The surface that this nanobody covers on UPF0270 protein NTHI1129 of Haemophilus influenzae brings together the N-terminal tail, neighbouring helices, and strands joined by a short loop. It offers a mixture of hydrophobic and polar side chains, several of them acidic. The structures and binding effects described here are all computed, and only experiment could confirm them.

Target sequence: MIIPWQELEAETLDNIVESVILREGTDYGIEELSLNQKKQLLLTQIRNGIALIVWSELHESIDIKNKTEFLKQECKEQECQMN

Starting nanobody: EVQLLESGGGEVQPGGSLRLSCAASGFTFSTAIMSWYRQAPGKQREWVSTIFKGGITRYAESVKGRFTISRDNAKNTLYLQMSSLRAEDTAVYYCAKRHLTSDKGRYYLRPYWGQGTLVTVKP

Predicted starting complex, target first:
């Protein structure tokens, strides 16, 4: 389930973004940026719709996924058309 | 204290319709993220639908186009309008208030459960 980022308070969104960056480390091609710089980049991607806040039904956890990667995952789990 | 009381369950024929209600108290309903879940006999409880405070809705693929979640903030009531019911929709339906928690550096959107109301779709 995609969670609209607008439904989250700014402090909550900031904390989620920080927790994801600290947990995952390096996957945004921003290896030498500070934590705050990484946070601002990811927040921009979320606000622009490039990154999605996703709730996992199985784990009830919140993650942040690249929109393209999320759609590929959905195709793997379900049959989908290449349109 | 959070209190959720479901109603409106019953028996219905395939293709029929029901509207479930959930009376809520003990929290600020108008800003809460609210969901419906269901549990068929012998199966795990599964997510059905969610409505956000801004009115955005989300549905499981199995119910999309057939079920409609809505809320009445003046009455502190959550609804699930079910149409085109099928035998596989037979389950106990649960109202849920969602809340954000954190554990070991990961965030969760966890439900607080109601008591449930039984929906039976007879073949």
């Amino acid at each position: 389930m995609i969670i609209p980022w607008q439904e989250l308070e700014a402090e909550t969104l900031d904390n989620i973004v920080e927790s994801v960056i600290l947990r995952e480390g390096t996957d945004y091609g921003i290896e030498e940026l500070s934590l705050n710089q990484k946070k601002q980049l990811l927040l921009t991607q979320i606000r622009n719709g490039i990154a999605l806040i996703v709730w996992s039904e199985l784990h009830e956890s919140i993650d942040i996924k690249n929109k393209t990667e999320f759609l590929k995952q959905e195709c793997k789990e379900q049959e989908c058309q290449m349109n | 204290e959070v209190q959720l009381l479901e109603s409106g369950g019953g028996e219905v024929q395939p293709g029929g319709s029901l509207r479930l209600s959930c009376a809520a108290s003990g929290f600020t309903f108008s800003t809460a993220i609210m969901s419906w879940y269901r549990q068929a006999p012998g199966k795990q409880r599964e997510w059905v639908s969610t409505i956000f405070k801004g009115g955005i809705t989300r549905y499981a693929e199995s119910v999309k186009g057939r079920f409609t979640i809505s809320r009445d903030n003046a009455k502190n009531t959550l609804y699930l309008q079910m149409s085109s019911l099928r035998a596989e929709d037979t389950a106990v339906y649960y109202c849920a208030k969602r809340h954000l928690t954190s554990d070991k550096g990961r965030y969760y959107l966890r439900p607080y459960w109601g008591q449930g109301t039984l929906v039976t779709v007879k073949p």

Residues are numbered sequentially along each chain, not by an antibody scheme. Each step makes substitutions in the template, the best nanobody so far, and is judged against it.

The first step, K53R, exchanges one basic side chain for another in CDR2. The starting design has no reliably modelled binding mode, so the lysine has no assignable partner. The variant ranks worse and is set aside. Its placement is just as uncertain, which leaves the decline unexplained.

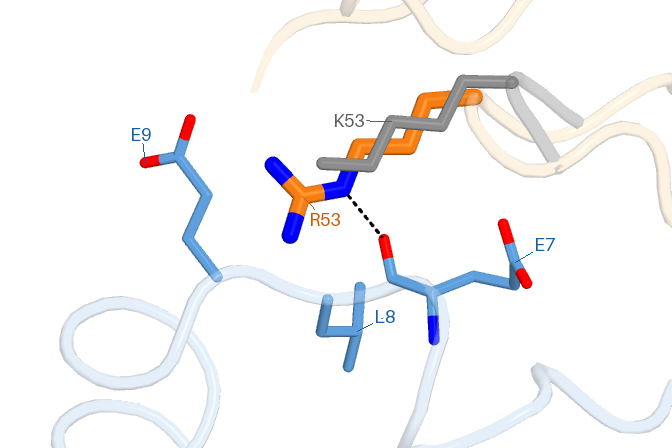
K53R near target E7, L8 and E9, with the old side chain gray, the new one orange and target residues blue. Here and below, any dashes link polar atoms that lie close in one sampled model; the text goes by what most predictions agree on, which may be fewer bonds.

R58L replaces a charged CDR2 residue, whose contacts are likewise undefined, with a hydrophobic one. It is predicted to be neutral, and the template keeps R58. With neither complex well defined, this says little about what the position prefers.

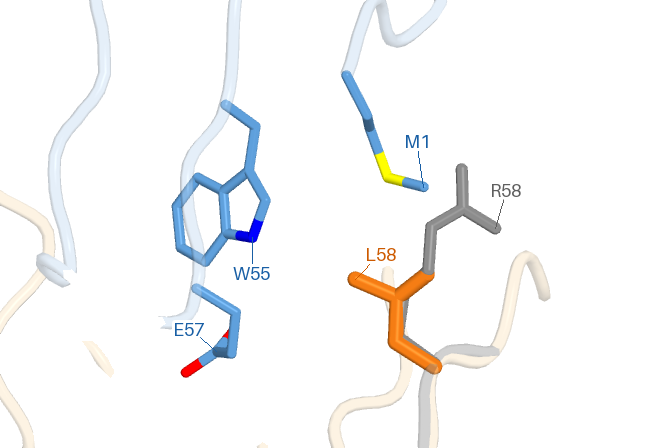
R58L with target M1, W55 and E57, the old binder superimposed on the new pose.

In CDR3, L100I moves the branch of an aliphatic side chain closer to the backbone; the leucine has no dependable contacts. This variant outperforms the start in silico and becomes the template. A well-defined complex now emerges, with I100 resting against target T12 in a helix and I62 in a strand. The β-branched residue may fit better between these elements, or may restrict the loop to a suitable shape.

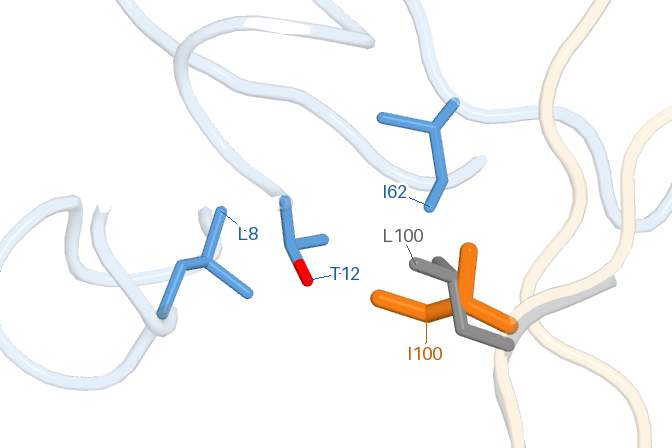
L100I beside target L8, T12 and I62.

The next step combines R58Q with L109G in CDR3. In the template, R58 lies against target M1 and hydrogen-bonds to the backbone of I2. L109 covers target W55 and I62, while its main chain bonds to W55 and to the backbone of E60. The pair ranks far worse and is dropped. No binding mode can be assigned with confidence. Glycine removes a hydrophobic side chain and loosens the backbone, and glutamine lacks arginine's reach and charge, so either could be responsible.

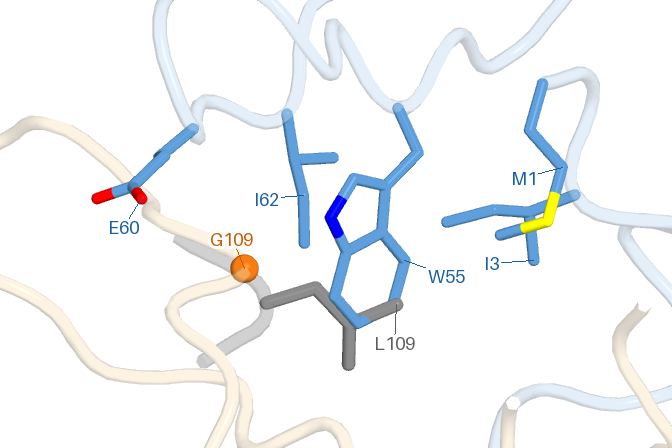
L109G with target M1, I3, W55, E60 and I62.

G54S in CDR2 is made together with K104G in CDR3. G54 forms a backbone hydrogen bond to target E7, whereas K104 has no consistent partner. The combination is expected to enhance affinity, and both substitutions enter the template. S54 keeps the backbone bond and adds one from its hydroxyl to E7, while G104 makes no lasting contact. A small donor suits a glutamate, but the gain could also come from altered loop flexibility or charge at position 104.

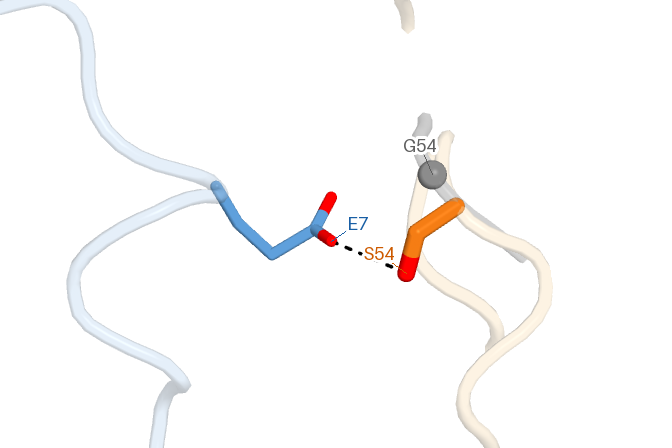
G54S next to target E7.

P111Y puts an aromatic residue in place of a CDR3 proline that only grazes target E60. The result is far inferior by the score, so proline stays. The model no longer settles on a binding mode. Since proline offers so little contact, its likely role is to shape the loop, although tyrosine may also be too bulky here.

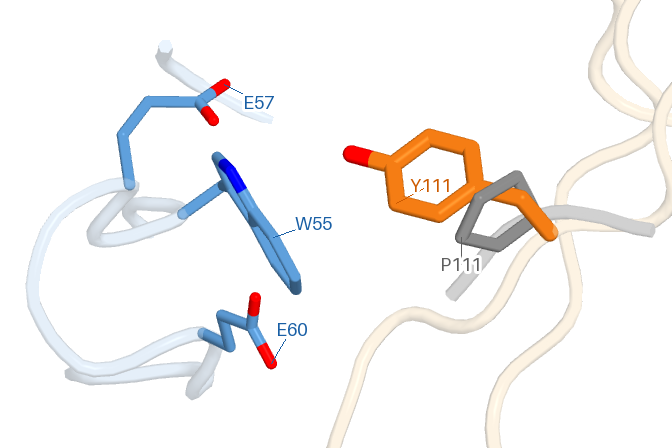
P111Y near target W55, E57 and E60.

S54N enlarges the residue that bonds to target E7 through both backbone and side chain. The variant underperforms in silico, and serine is retained. Asparagine makes both kinds of bond and also packs against E7. Elsewhere, binder Y37 meets target W55, binder R58 meets target I2, and binder E61 bonds to target Q81. These added contacts do not explain the decline; the larger amide may cost more to orient and desolvate.

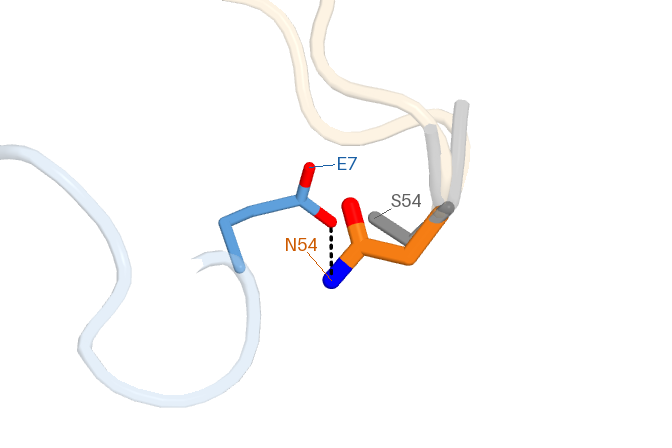
S54N next to target E7.

R106N removes a positive charge from CDR3. The arginine forms a salt bridge with target D63 and lies against target R23, despite their like charges. The substitution is predicted to be deleterious and is not kept. N106 touches and hydrogen-bonds to R23, but the salt bridge disappears, as does a backbone bond from binder G105 to R23. Those interactions appear to be worth more than relief from the repulsion.

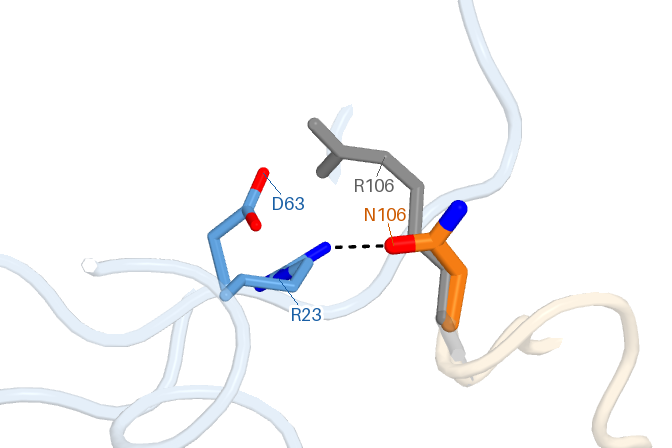
R106N with target R23 and D63.

R106Q is then paired with L109F, altering both the arginine that reaches target D63 and R23 and the leucine over target W55 and I62. This design ranks far worse, leaving the template unchanged. Its position on the target is too uncertain to define contacts. Glutamine cannot form a salt bridge and phenylalanine may crowd the leucine's site, but their effects cannot be separated.

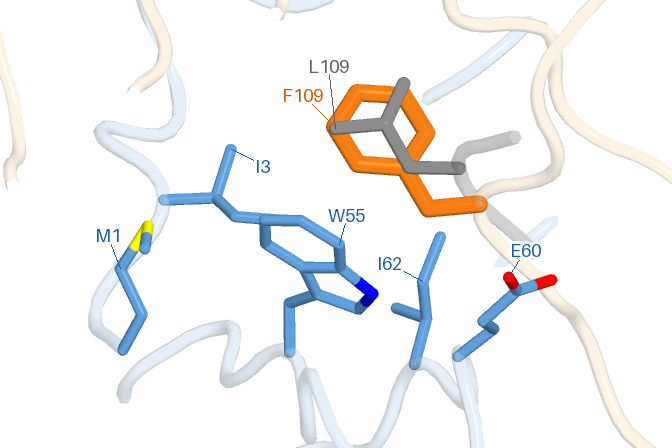
L109F with target M1, I3, W55, E60 and I62.

At the base of CDR3, R98S shortens a side chain that leans on target W55. The ranking is essentially unchanged, and the template keeps arginine. Serine has no stable contact with the target. Meanwhile, binder R58 gains packing with target I2, binder E46 approaches the like-charged target E57, and binder G105 loses its bond to target R23. The arginine's contact seems dispensable, unless these shifts mask its value.

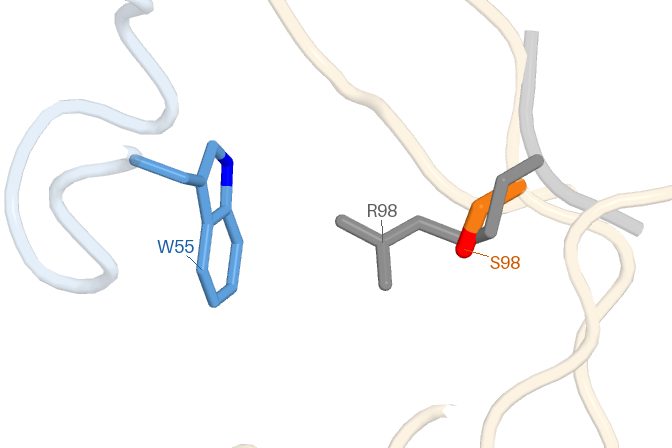
R98S near target W55.

R106D with L109I reverses the charge facing target R23 and D63 and reshapes the side chain on target W55 and I62. Together they are expected to reduce affinity greatly, and neither is carried forward. D106 forms a salt bridge with R23, but the link to D63 is gone. I109 preserves the packing and the backbone pairing with target E60, yet loses the hydrogen bond to W55. Binder framework residue W47 gives up its packing on target M1 and W55 and its bond to E57. New contacts, from binder Y37 and R98 to target E57 and from binder E61 to target Q81, apparently fail to compensate. The pattern suggests a wider shift of the interface, which either substitution could cause.

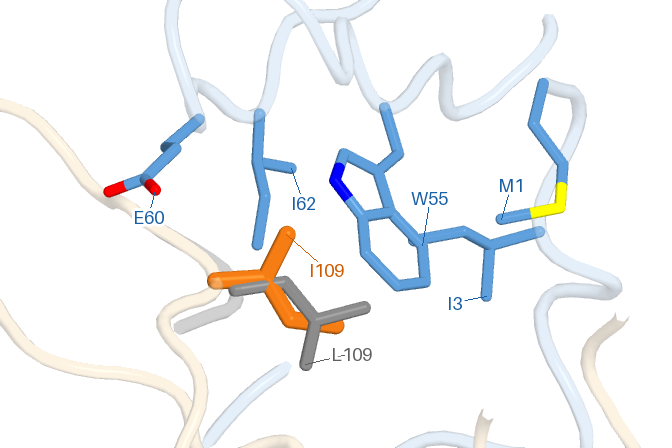
L109I with target M1, I3, W55, E60 and I62.

K53Y introduces a ring where lysine lies along target E7 and bonds to it through the backbone. The variant is inferior by the score, and lysine remains. Tyrosine retains both interactions and adds a bond to the backbone of target Q6, but neighbouring binder S54 loses its backbone bond to E7. Arginine also ranks worse here, albeit in a poorly defined complex, so lysine's slender shape may matter as well as its charge.

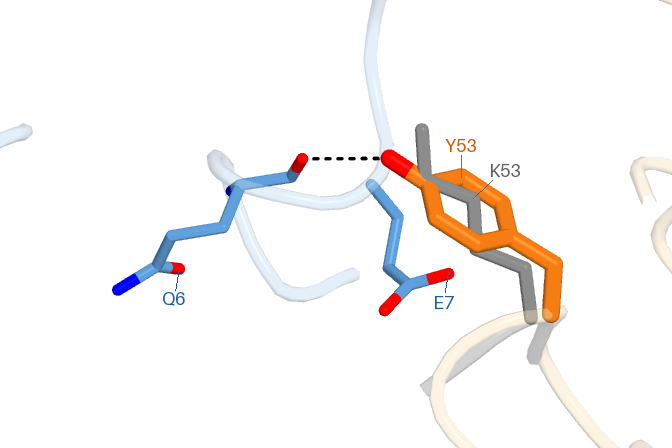
K53Y beside target Q6 and E7.

R98M replaces the arginine against target W55 with a flexible, nonpolar residue. It is predicted to be beneficial and joins the template. Methionine makes only marginal contact with W55, so direct packing does not account for the gain. Nor is charge removal a sufficient explanation, given the neutral result with serine. Methionine may instead support the base of CDR3 by filling space without carrying a charge.

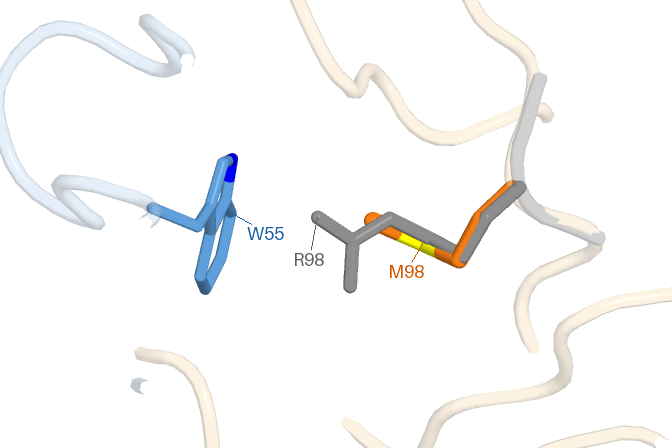
R98M near target W55.

R58Y is combined with Y108H in CDR3. R58 contacts target M1 and the backbone of I2, while Y108 lies across target E60 and S61. The pair underperforms in silico by a wide margin and is discarded. Both new residues keep these contacts, and binder M98 packs more fully against target W55. However, binder W47 loses its packing on target M1 and its bond to E57, and binder I56 leaves target P4. One or both substitutions probably disturb the seating of the surrounding surface.

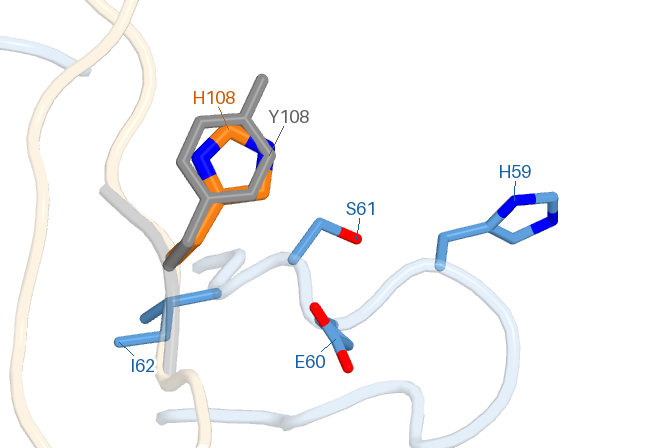
Y108H with target H59, E60, S61 and I62.

The best design of the series carries G54S, R98M, L100I and K104G. It ranks far better than the start, and its interface is predicted with confidence.

Its sequence: EVQLLESGGGEVQPGGSLRLSCAASGFTFSTAIMSWYRQAPGKQREWVSTIFKSGITRYAESVKGRFTISRDNAKNTLYLQMSSLRAEDTAVYYCAKMHITSDGGRYYLRPYWGQGTLVTVKP

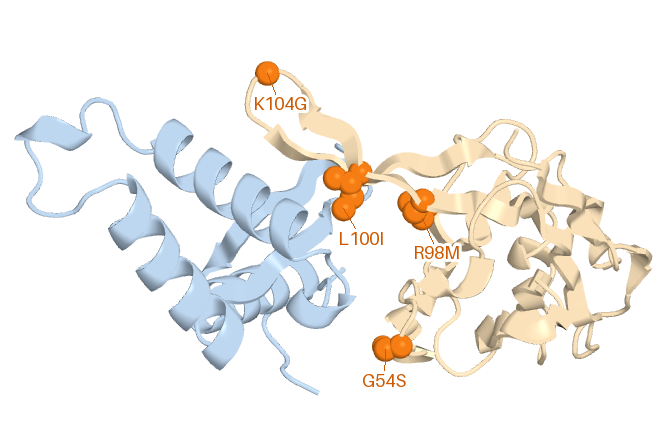
The whole final complex, with the target pale blue, the binder pale orange and side chains that differ from the start as orange spheres.

The predictions favor a binder whose CDR3 pairs with the target strand, through backbone bonds from Y107 to target I62 and from L109 to target E60. Nonpolar packing surrounds this pairing: isoleucine at 100 against target T12 and I62, leucine at 109 over W55 and I62, tyrosine at 107 against N15, I16, S19 and I62, and tyrosine at 108 across E60 and S61. Binder R106 and R110 add salt bridges to target D63 and E60, respectively. Methionine at 98 and proline at 111 are favored despite making little contact.

At the target's N-terminal end, the models favor lysine at binder position 53 and a small hydrogen-bond donor, serine, at 54, both engaging target E7. Binder W47, T50, F52, I56 and R58 together cover the tail from M1 to P4. Several of these roles, like those of Y107 and R110, rest on modelled contacts alone.

The rankings argue against larger residues at 53 and 54, tyrosine at 111, and giving up the salt bridge from 106 to target D63. Replacing L109, Y108 or R58 also calls for caution, although the large predicted losses there all come from paired substitutions.